Mutations at the interface between a minibinder and a luciferase-like domain protein

The starting design is a minibinder of 70 residues, modelled against a luciferase-like domain-containing protein from Micromonosporaceae. It sits on the target through its first helix, its strands and the loops beside them. No binding was measured here: the structures and the effects described are all the output of a structure prediction model.

Target sequence: MIAGVGAGWQHHEFDTANVSRSRRGDRLEEVIAAMRAAWAPDPVRFDGEFYRIAPSEVNPKPVQANIPVLMAAMTPAAVERAGRIADGLLPIASSARELGDVVSAFHAAARAAGRDPKDLTVINQQPFPVQITRKPMGSNRPFLGGSPTEVAADLAAARKAGASQVYFAGGQGLGVGIGLDATDVDEWLGLLAEVMQAADDLDVLAD

Starting design: MTVEELKDIILDWLKENGDILSKEEKRDEDDNLIELRLKVEFNKNILYIHVISFDKDIFMFFRIEFRSSS

A model of the two together, with the target as the first chain:
């Protein structure tokens, strides 16, 4: 289980606590502290500036001893905060270069806080549907969009930039830029299989 | 389309493409499938598939985890 936290961002794949975009960073830090307190053995107690949990039992408890908390962050201030207190980063980078820059800043903040970047996770998010097409999209294609070969090359570039995972966050519907009927799902899954195979071939070569 | 129907399409697709390492389902009070989480080994990589019913819409999310080379 991975907990994702962001200022007003909804992460449908992660169990999340949502915080309004208008809220200060101190409020976000307190939400994370309260979540970690609630996961500790009963009785749970938390008494912060913004939130309070009276002594109580909070159930169910996670099976994992330590649930990773990842923060959605792209601004310098938010990335610095994530480096101090988060178990990982959920950037929304639109290029491998932008991803590399954000990861570098995140790791620098972690080291400044006395943490080892190797213990921290980076998952790049695509909040818009990943459009996988049979033909190359060519120039002006979005990051992680295009033919299976183009998408796989971007996956390799994301890995090289420091992501260990890539997440396809969607809007409503299937989140993948094809229709909602069974035929469109089958076609999209077929293209995804080609991406996974192409990514596997690149991983073998990179090793 | 329902989450159950989408599950059937995904499982049929996986017969030829990957190995299910884990499956988690959540159902509502009427026993309708409202959430499906799959962890799949697809060749050399891990693919997570998450299907969720929210506000009468169905969302499908994917997360690709790269294998550690170290």
């Amino acid at each position: 289980m991975i907990a994702g936290v962001g200022a007003g961002w909804q992460h449908h794949e992660f169990d999340t606590a949502n915080v309004s975009r208008s809220r200060r960073g101190d409020r976000l830090e307190e939400v994370i502290a309260a979540m970690r307190a609630a996961w500790a053995p009963d009785p749970v107690r938390f008494d912060g500036e913004f939130y309070r949990i009276a002594p109580s039992e909070v159930n169910p408890k996670p099976v994992q001893a330590n649930i990773p908390v990842l923060m959605a962050a792209m601004t310098p201030a938010a990335v610095e905060r994530a480096g101090r207190i988060a178990d990982g980063l959920l950037p929304i980078a639109s290029s491998a270069r932008e991803l590399g820059d954000v990861v570098s800043a995140f790791h620098a903040a972690a080291r400044a806080a006395g943490r080892d970047p190797k213990d921290l996770t980076v998952i790049n998010q695509q909040p818009f549907p990943v459009q996988i097409t049979r033909k190359p999209m060519g120039s002006n294609r979005p990051f992680l969009g295009g033919s299976p070969t183009e998408v796989a090359a971007d996956l390799a570039a994301a890995r090289k930039a420091g992501a260990s995972q890539v997440y396809f966050a969607g809007g409503q519907g299937l989140g993948v830029g094809i229709g909602l009927d069974a035929t469109d799902v089958d076609e999209w899954l077929g293209l995804l299989a080609e991406v996974m195979q192409a990514a596997d071939d690149l991983d073998v070569l990179a090793d | 389309m329902t989450v159950e129907e989408l599950k059937d399409i995904i499982l049929d697709w996986l017969k030829e493409n990957g190995d299910i390492l884990s499956k988690e389902e959540k159902r509502d009070e009427d026993d309708n499938l409202i959430e499906l989480r799959l962890k799949v080994e697809f060749n050399k990589n891990i693919l997570y598939i998450h299907v969720i019913s929210f506000d009468k819409d169905i969302f499908m999310f994917f997360r690709i985890e790269f294998r550690s080379s170290s």

The binder's strand 4 runs alongside a target strand. Phe62 and Ile64 pair backbone to backbone with the target's Phe168 and Val166, and Phe66, in the loop that follows, does the same with Ser164. The side chain of Phe62 lies against Trp188, Leu189 and Leu192, while that of Phe66 rests among Leu155, Arg159, Ala163 and Val166. From helix 1, Trp13 packs on Leu189, Leu192 and Ala193 and hydrogen-bonds to the backbone of Leu189. Arg63 forms a salt bridge with the target's Glu13, and Lys44 lies near the target's Asp200.

The first round makes one mutation, Arg67Gln, in the loop after strand 4. It is predicted to be neutral, and the starting design remains the current lead. Arg67 holds the target's Arg159 through a backbone hydrogen bond, and Gln67 keeps it. Since the side chain takes no part in that bond, its replacement probably matters little.

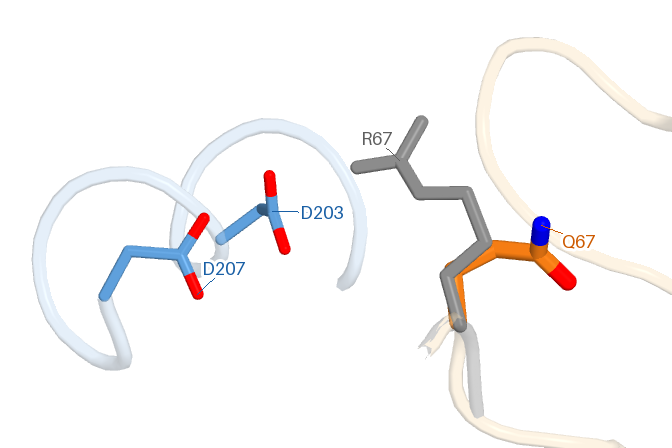
Close-up of Arg67Gln near the target's Asp203 and Asp207, with the old side chain in gray, the new one in orange and the target's residues in blue. Each close-up shows one of several predicted models, with close polar atoms joined by dashes; a bond that most other predictions lack is treated as absent in the text.

The next round carries Asn45His, on strand 3. This mutation is predicted to boost binding, and the design that holds it becomes the current lead. Asn45 makes only marginal contact with the target's Met196 and Asp200, whereas His45 packs on Asp203. A likely reason is size: the aromatic ring offers more surface to the target than the short asparagine side chain.

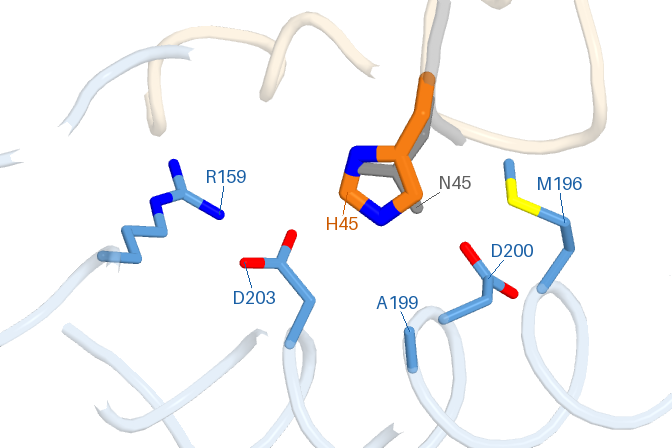
Close-up of Asn45His with the target's Arg159, Met196, Ala199, Asp200 and Asp203.

Four mutations come together in the following round: Asp57Ala, Phe59Val, Arg67Phe and Ser69Ile. Computed binding goes down, so the current lead stands. On strand 4, Phe59 packs on the target's Val176 and Val59 on Leu174 instead, while residue 57 has only slight contact either way. In the loop, Phe67 packs on Ala206 but no longer makes the backbone hydrogen bond to Arg159, and residue 69 keeps just a light touch on Arg159. The lost hydrogen bond may contribute, though the round cannot separate the four changes.

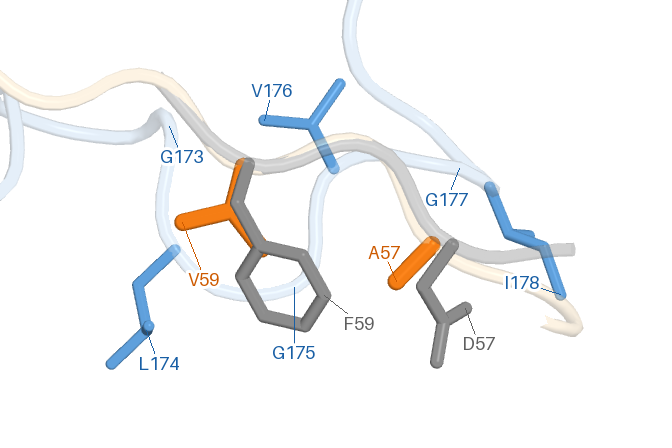
Close-up of Phe59Val and Asp57Ala with the target's Gly173, Leu174, Gly175, Val176, Gly177 and Ile178.

Ser68Gln, in the same loop, is then tested alone. Predicted affinity hardly changes, and the current lead is kept. Both side chains only graze the target's Arg159. His45 now hydrogen-bonds to Asp203, but this brings no visible benefit. A position with so little contact probably has little influence.

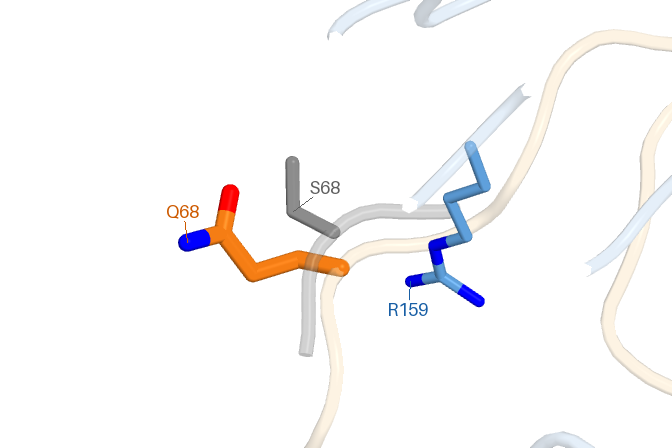
Close-up of Ser68Gln beside the target's Arg159.

The next round combines Trp13Phe on helix 1, Phe42Tyr on strand 2, Asn43Gly in the adjoining loop and Asp57Glu on strand 4. Together they are predicted to be neutral, and the current lead does not change. Phe13 still packs on the target's Leu189 and Ala193, but loses Leu192 and the hydrogen bond to the backbone of Leu189. Tyr42 keeps Ala193 and Met196. Gly43 gives up the hydrogen bond to Gln197 that Asn43 makes, and Glu57 has no lasting contact. The contacts do not explain why these losses cost nothing; effects within the group may offset one another.

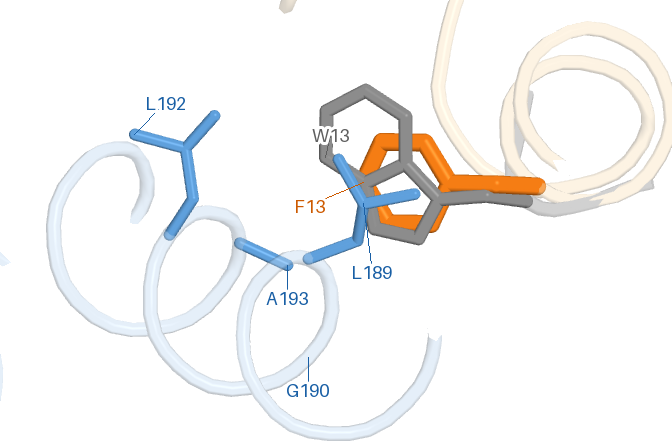
Close-up of Trp13Phe with the target's Leu189, Gly190, Leu192 and Ala193.

Lys44His, His45Tyr, Arg63Val and Ile64Met form the next set. As a group they are predicted to diminish binding, and the current lead remains in place. His44 hydrogen-bonds to the target's Asp200 through its side chain, where Lys44 uses its backbone. Tyr45 packs on Met196, Ala199 and Asp200 but leaves Asp203. Val63 cannot form the salt bridge to Glu13 or the hydrogen bond to Gln165 that Arg63 makes, and Met64 keeps its backbone pairing with Val166 but loses Phe168. The contacts do not show which change is responsible.

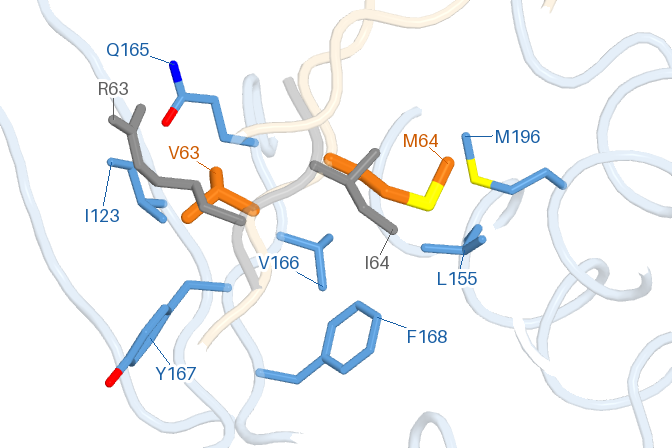
Close-up of Ile64Met and Arg63Val with the target's Ile123, Leu155, Gln165, Val166, Tyr167, Phe168 and Met196.

Another round joins Ile9His and Ile10Met on helix 1 with Phe61Val on strand 4 and Arg67Trp in the loop. This combination is predicted to be strongly deleterious, and the current lead is retained. The binder shifts on the target. His9 gains hydrogen bonds to Asp186 and to the backbone of Ala182, but Trp13 loses Leu192, Ala193 and its hydrogen bond to the backbone of Leu189. Val61 no longer reaches His12, while Trp67 keeps the backbone bond to Arg159. The new polar contacts at residue 9 may not repay the disturbance around Trp13, although no single mutation can be blamed.

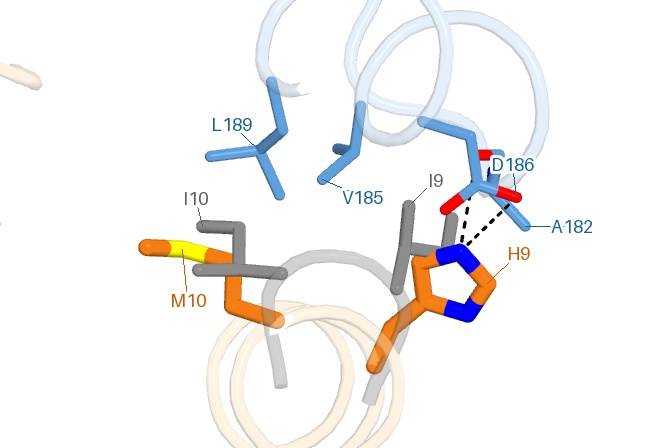
Close-up of Ile9His and Ile10Met with the target's Ala182, Val185, Asp186 and Leu189.

Met60Arg, on strand 4, is a single mutation. It lowers predicted affinity, and the current lead holds. Residue 60 keeps its backbone pairing with the target's Gly170, but its side chain moves from packing on Gly170 to Leu180 and Trp188. Neighbouring Phe62 meanwhile loses Gly170, Trp188 and Leu189. Placing a long, charged side chain in this largely apolar area probably disturbs the packing of Phe62.

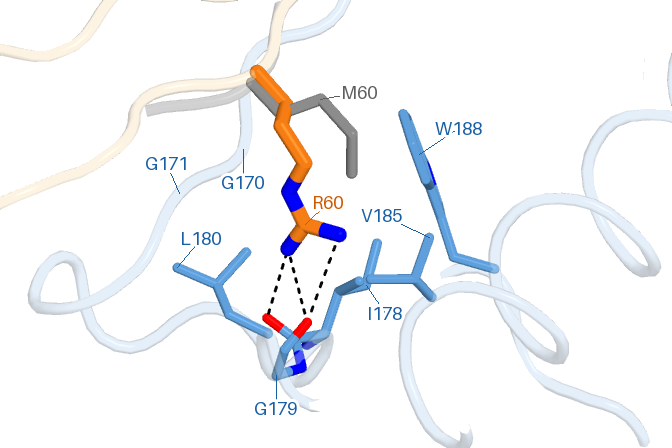
Close-up of Met60Arg with the target's Gly170, Gly171, Ile178, Gly179, Leu180, Val185 and Trp188.

Asp57Lys, Met60Gln, Arg63Gly and Phe66Leu are made together next. Computed binding stays about level, so the current lead is unchanged. Lys57 packs on the target's Gly175, and Gln60 keeps both contacts of Met60 with Gly170. Gly63 drops the salt bridge to Glu13 and the hydrogen bond to Gln165. Leu66 still packs on Leu155, Arg159, Ala163 and Ser164, and adds Ala158. Leucine, being apolar like phenylalanine, probably still suits this pocket; why the loss at residue 63 goes unpunished is not clear.

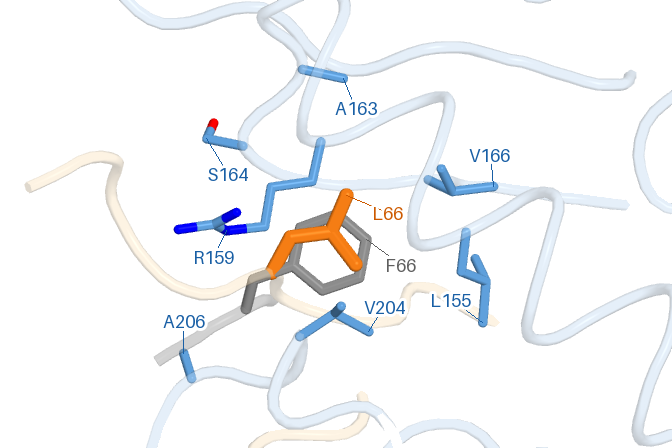
Close-up of Phe66Leu with the target's Leu155, Arg159, Ala163, Ser164, Val166, Val204 and Ala206.

In the next round the mutations are Phe42Met, Lys44Arg, Phe61Leu and Arg67Pro. Computed binding goes up, and this design, which also retains His45, becomes the current lead. Met42 packs on the target's Met196 but not Ala193, and Leu61 keeps Tyr167 and Ala169 without His12. Pro67 preserves the backbone bond to Arg159. The largest gain in contacts is at Arg44, which forms salt bridges with Asp200 and Asp207, hydrogen-bonds to the backbone of Asp203 and packs on Val204. Its positive charge suits this acidic patch, which may account for part of the improvement, but the four mutations are not separated.

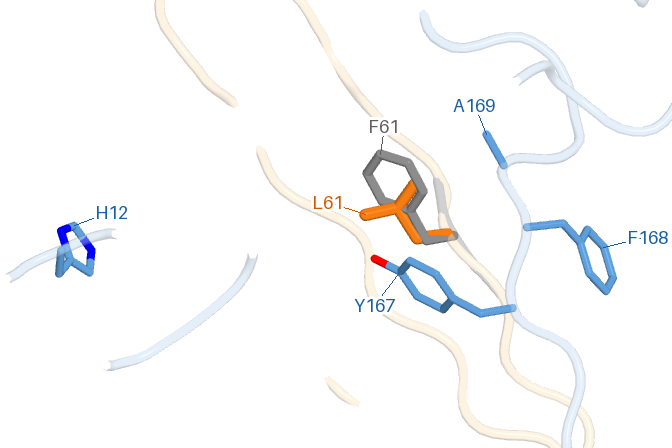
Close-up of Phe61Leu with the target's His12, Tyr167, Phe168 and Ala169.

Phe59Gln, Leu61Asn, Glu65Asp and Phe66Asn follow as a group. They are predicted to diminish binding greatly, and the current lead is not replaced. Gln59 packs on the target's Gly175, and Asn61 adds a hydrogen bond to the backbone of Gly170. Asp65 has only slight contact with Gln165, on which Glu65 packs. Asn66 hydrogen-bonds to the backbone of Leu155 but gives up Ala158, Ala163, Gln165 and Val166. A small polar side chain probably fills this mostly apolar pocket poorly, though the other changes may also contribute.

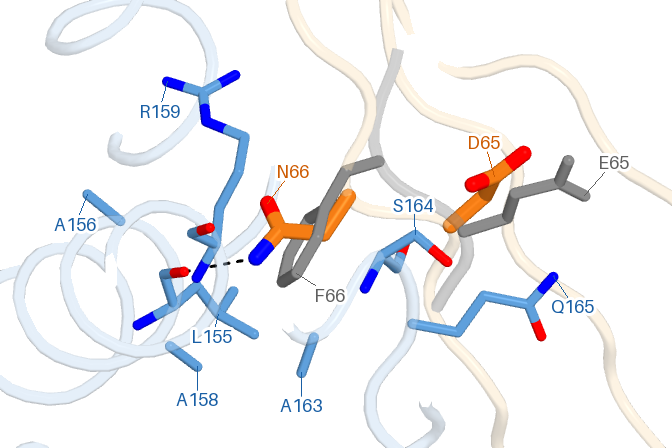
Close-up of Phe66Asn and Glu65Asp with the target's Leu155, Ala156, Ala158, Arg159, Ala163, Ser164 and Gln165.

The next set is Arg44Leu, Phe62Lys, Arg63Tyr and Glu65Ile. Predicted affinity decreases sharply, and the current lead stays. Leu44 loses every steady contact with the acidic patch. Lys62 reaches only the target's Tyr167, while Tyr63 takes over the pairing with Phe168 and packs on Trp188 and Leu192. Ile65 now pairs with Val166, and the binder's position shifts. Replacing an aromatic side chain with a charged one at residue 62 plausibly unsettles the strand, but the loss at residue 44 could matter as well.

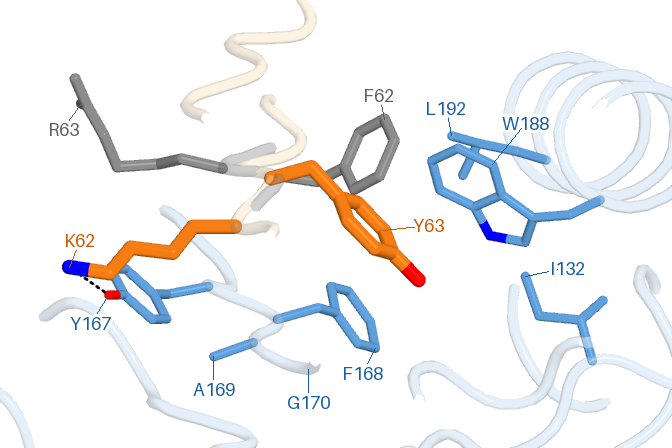
Close-up of Arg63Tyr and Phe62Lys with the target's Ile132, Tyr167, Phe168, Ala169, Gly170, Trp188 and Leu192.

Asn17His, on helix 1, is examined alone. It is predicted to be neutral, and the current lead is kept. Asn17 lightly touches the target's Ala193, and His17 packs on it. One small alanine probably offers too little surface for the larger ring to make a difference.

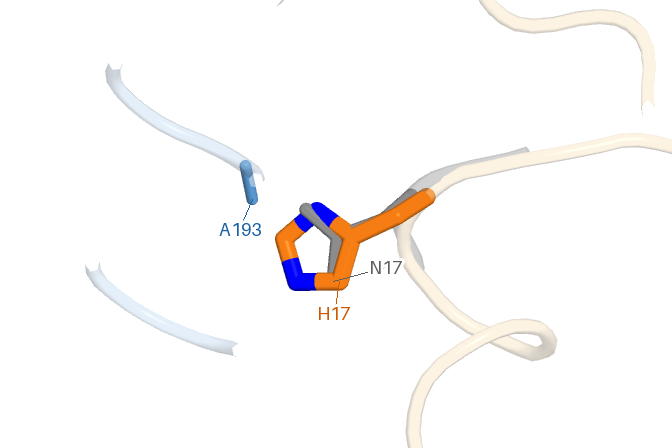
Close-up of Asn17His beside the target's Ala193.

Phe59Trp, on strand 4, is also a lone mutation. Its computed effect is negligible, and the current lead continues unchanged. Neither aromatic side chain has lasting contact with the target in this design, which probably explains the result.

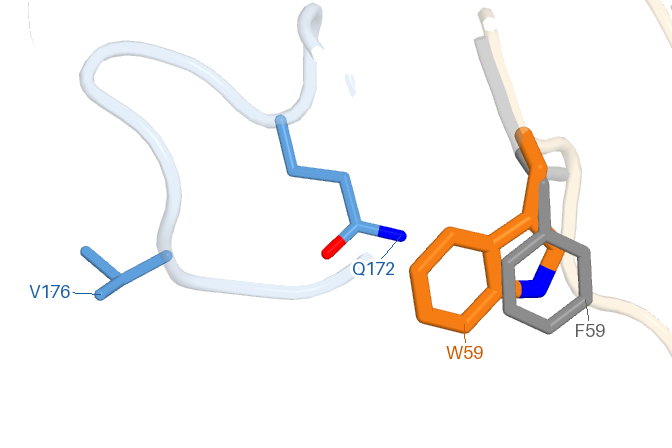
Close-up of Phe59Trp near the target's Gln172 and Val176.

His45Phe returns to strand 3. Computed binding is essentially unaltered, and the current lead keeps His45. Phe45 loses the hydrogen bond to the target's Asp203, but still packs on Met196 and Ala199 and adds Asp200. The aromatic surface shared by both side chains probably matters more here than the hydrogen bond.

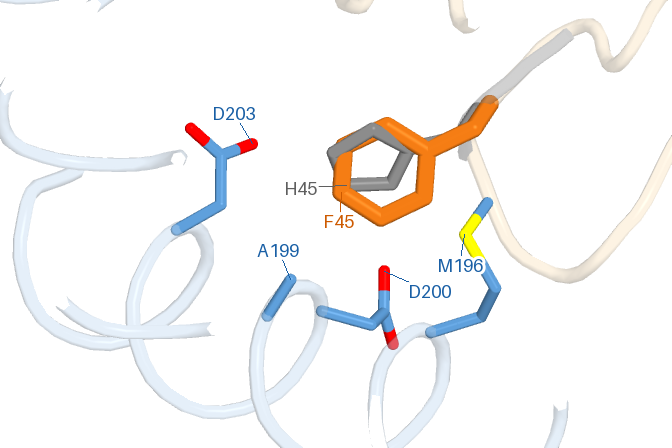
Close-up of His45Phe with the target's Met196, Ala199, Asp200 and Asp203.

A further round combines Asn43Tyr, Leu61Trp, Glu65Gln and Pro67Leu. The group is predicted to be highly deleterious, and the current lead is left as it was. Tyr43 packs on the target's Met196, Gln197 and Asp200 but loses the hydrogen bond to Gln197. Trp61 and Gln65 keep the packing partners of the residues they replace. Leu67 loses the backbone bond to Arg159, and Phe66 no longer packs on Ala158 or Gln165. The missing bond at residue 67 may be part of the cause, but the bulk of Trp61 or Tyr43 cannot be excluded.

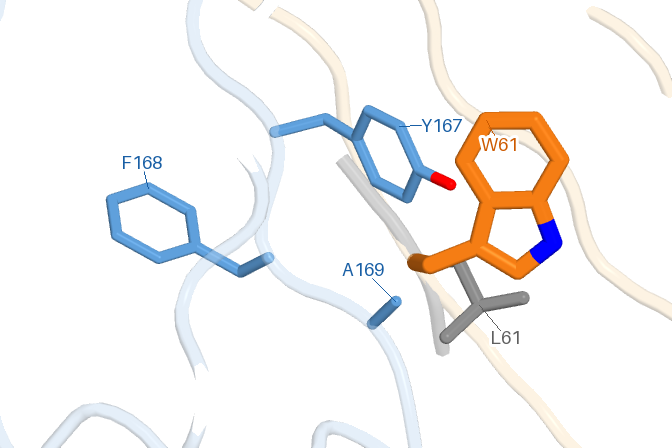
Close-up of Leu61Trp with the target's Tyr167, Phe168 and Ala169.

The best design overall is therefore the one carrying Phe42Met, Lys44Arg, Asn45His, Phe61Leu and Arg67Pro. Its computed binding is far better than that of the starting design.

Final design: MTVEELKDIILDWLKENGDILSKEEKRDEDDNLIELRLKVEMNRHILYIHVISFDKDIFMLFRIEFPSSS

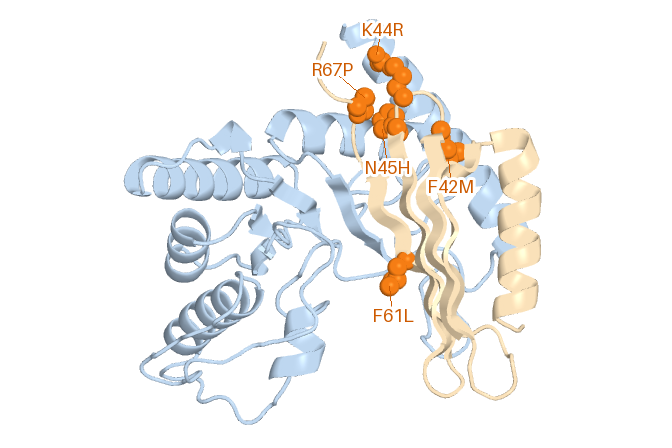
The whole final complex, with the target in pale blue, the binder in pale orange and the side chains that differ from the start shown as orange spheres.

The predictions favor a binder whose strand 4 lies along the target's strand from Gln165 to Ala169, with apolar side chains at its core. Residue 62 appears to need an aromatic side chain against Trp188, Leu189 and Leu192, although lysine, the only alternative, was seen only within a group. Residue 66 calls for an apolar side chain: leucine is tolerated in a group, while asparagine appears in a strongly unfavorable one. At residue 60, methionine is suitable and glutamine seems tolerable, but arginine alone is harmful. Around Asp200, Asp203 and Asp207, arginine at residue 44 is the best-supported choice, though never isolated, and an aromatic residue at 45 is preferred to asparagine. Residue 67 is best kept able to make its backbone bond to Arg159, since both groups that lose it fare worse. Residue 61 accepts leucine, while the groups containing valine, asparagine or tryptophan there do badly for reasons that remain unresolved. Residues 17, 59 and 68 have little influence when changed alone. What the predictions advise against is charge beside the apolar core, small polar side chains in the pocket of residue 66, and the loss of positive charge facing the acidic patch.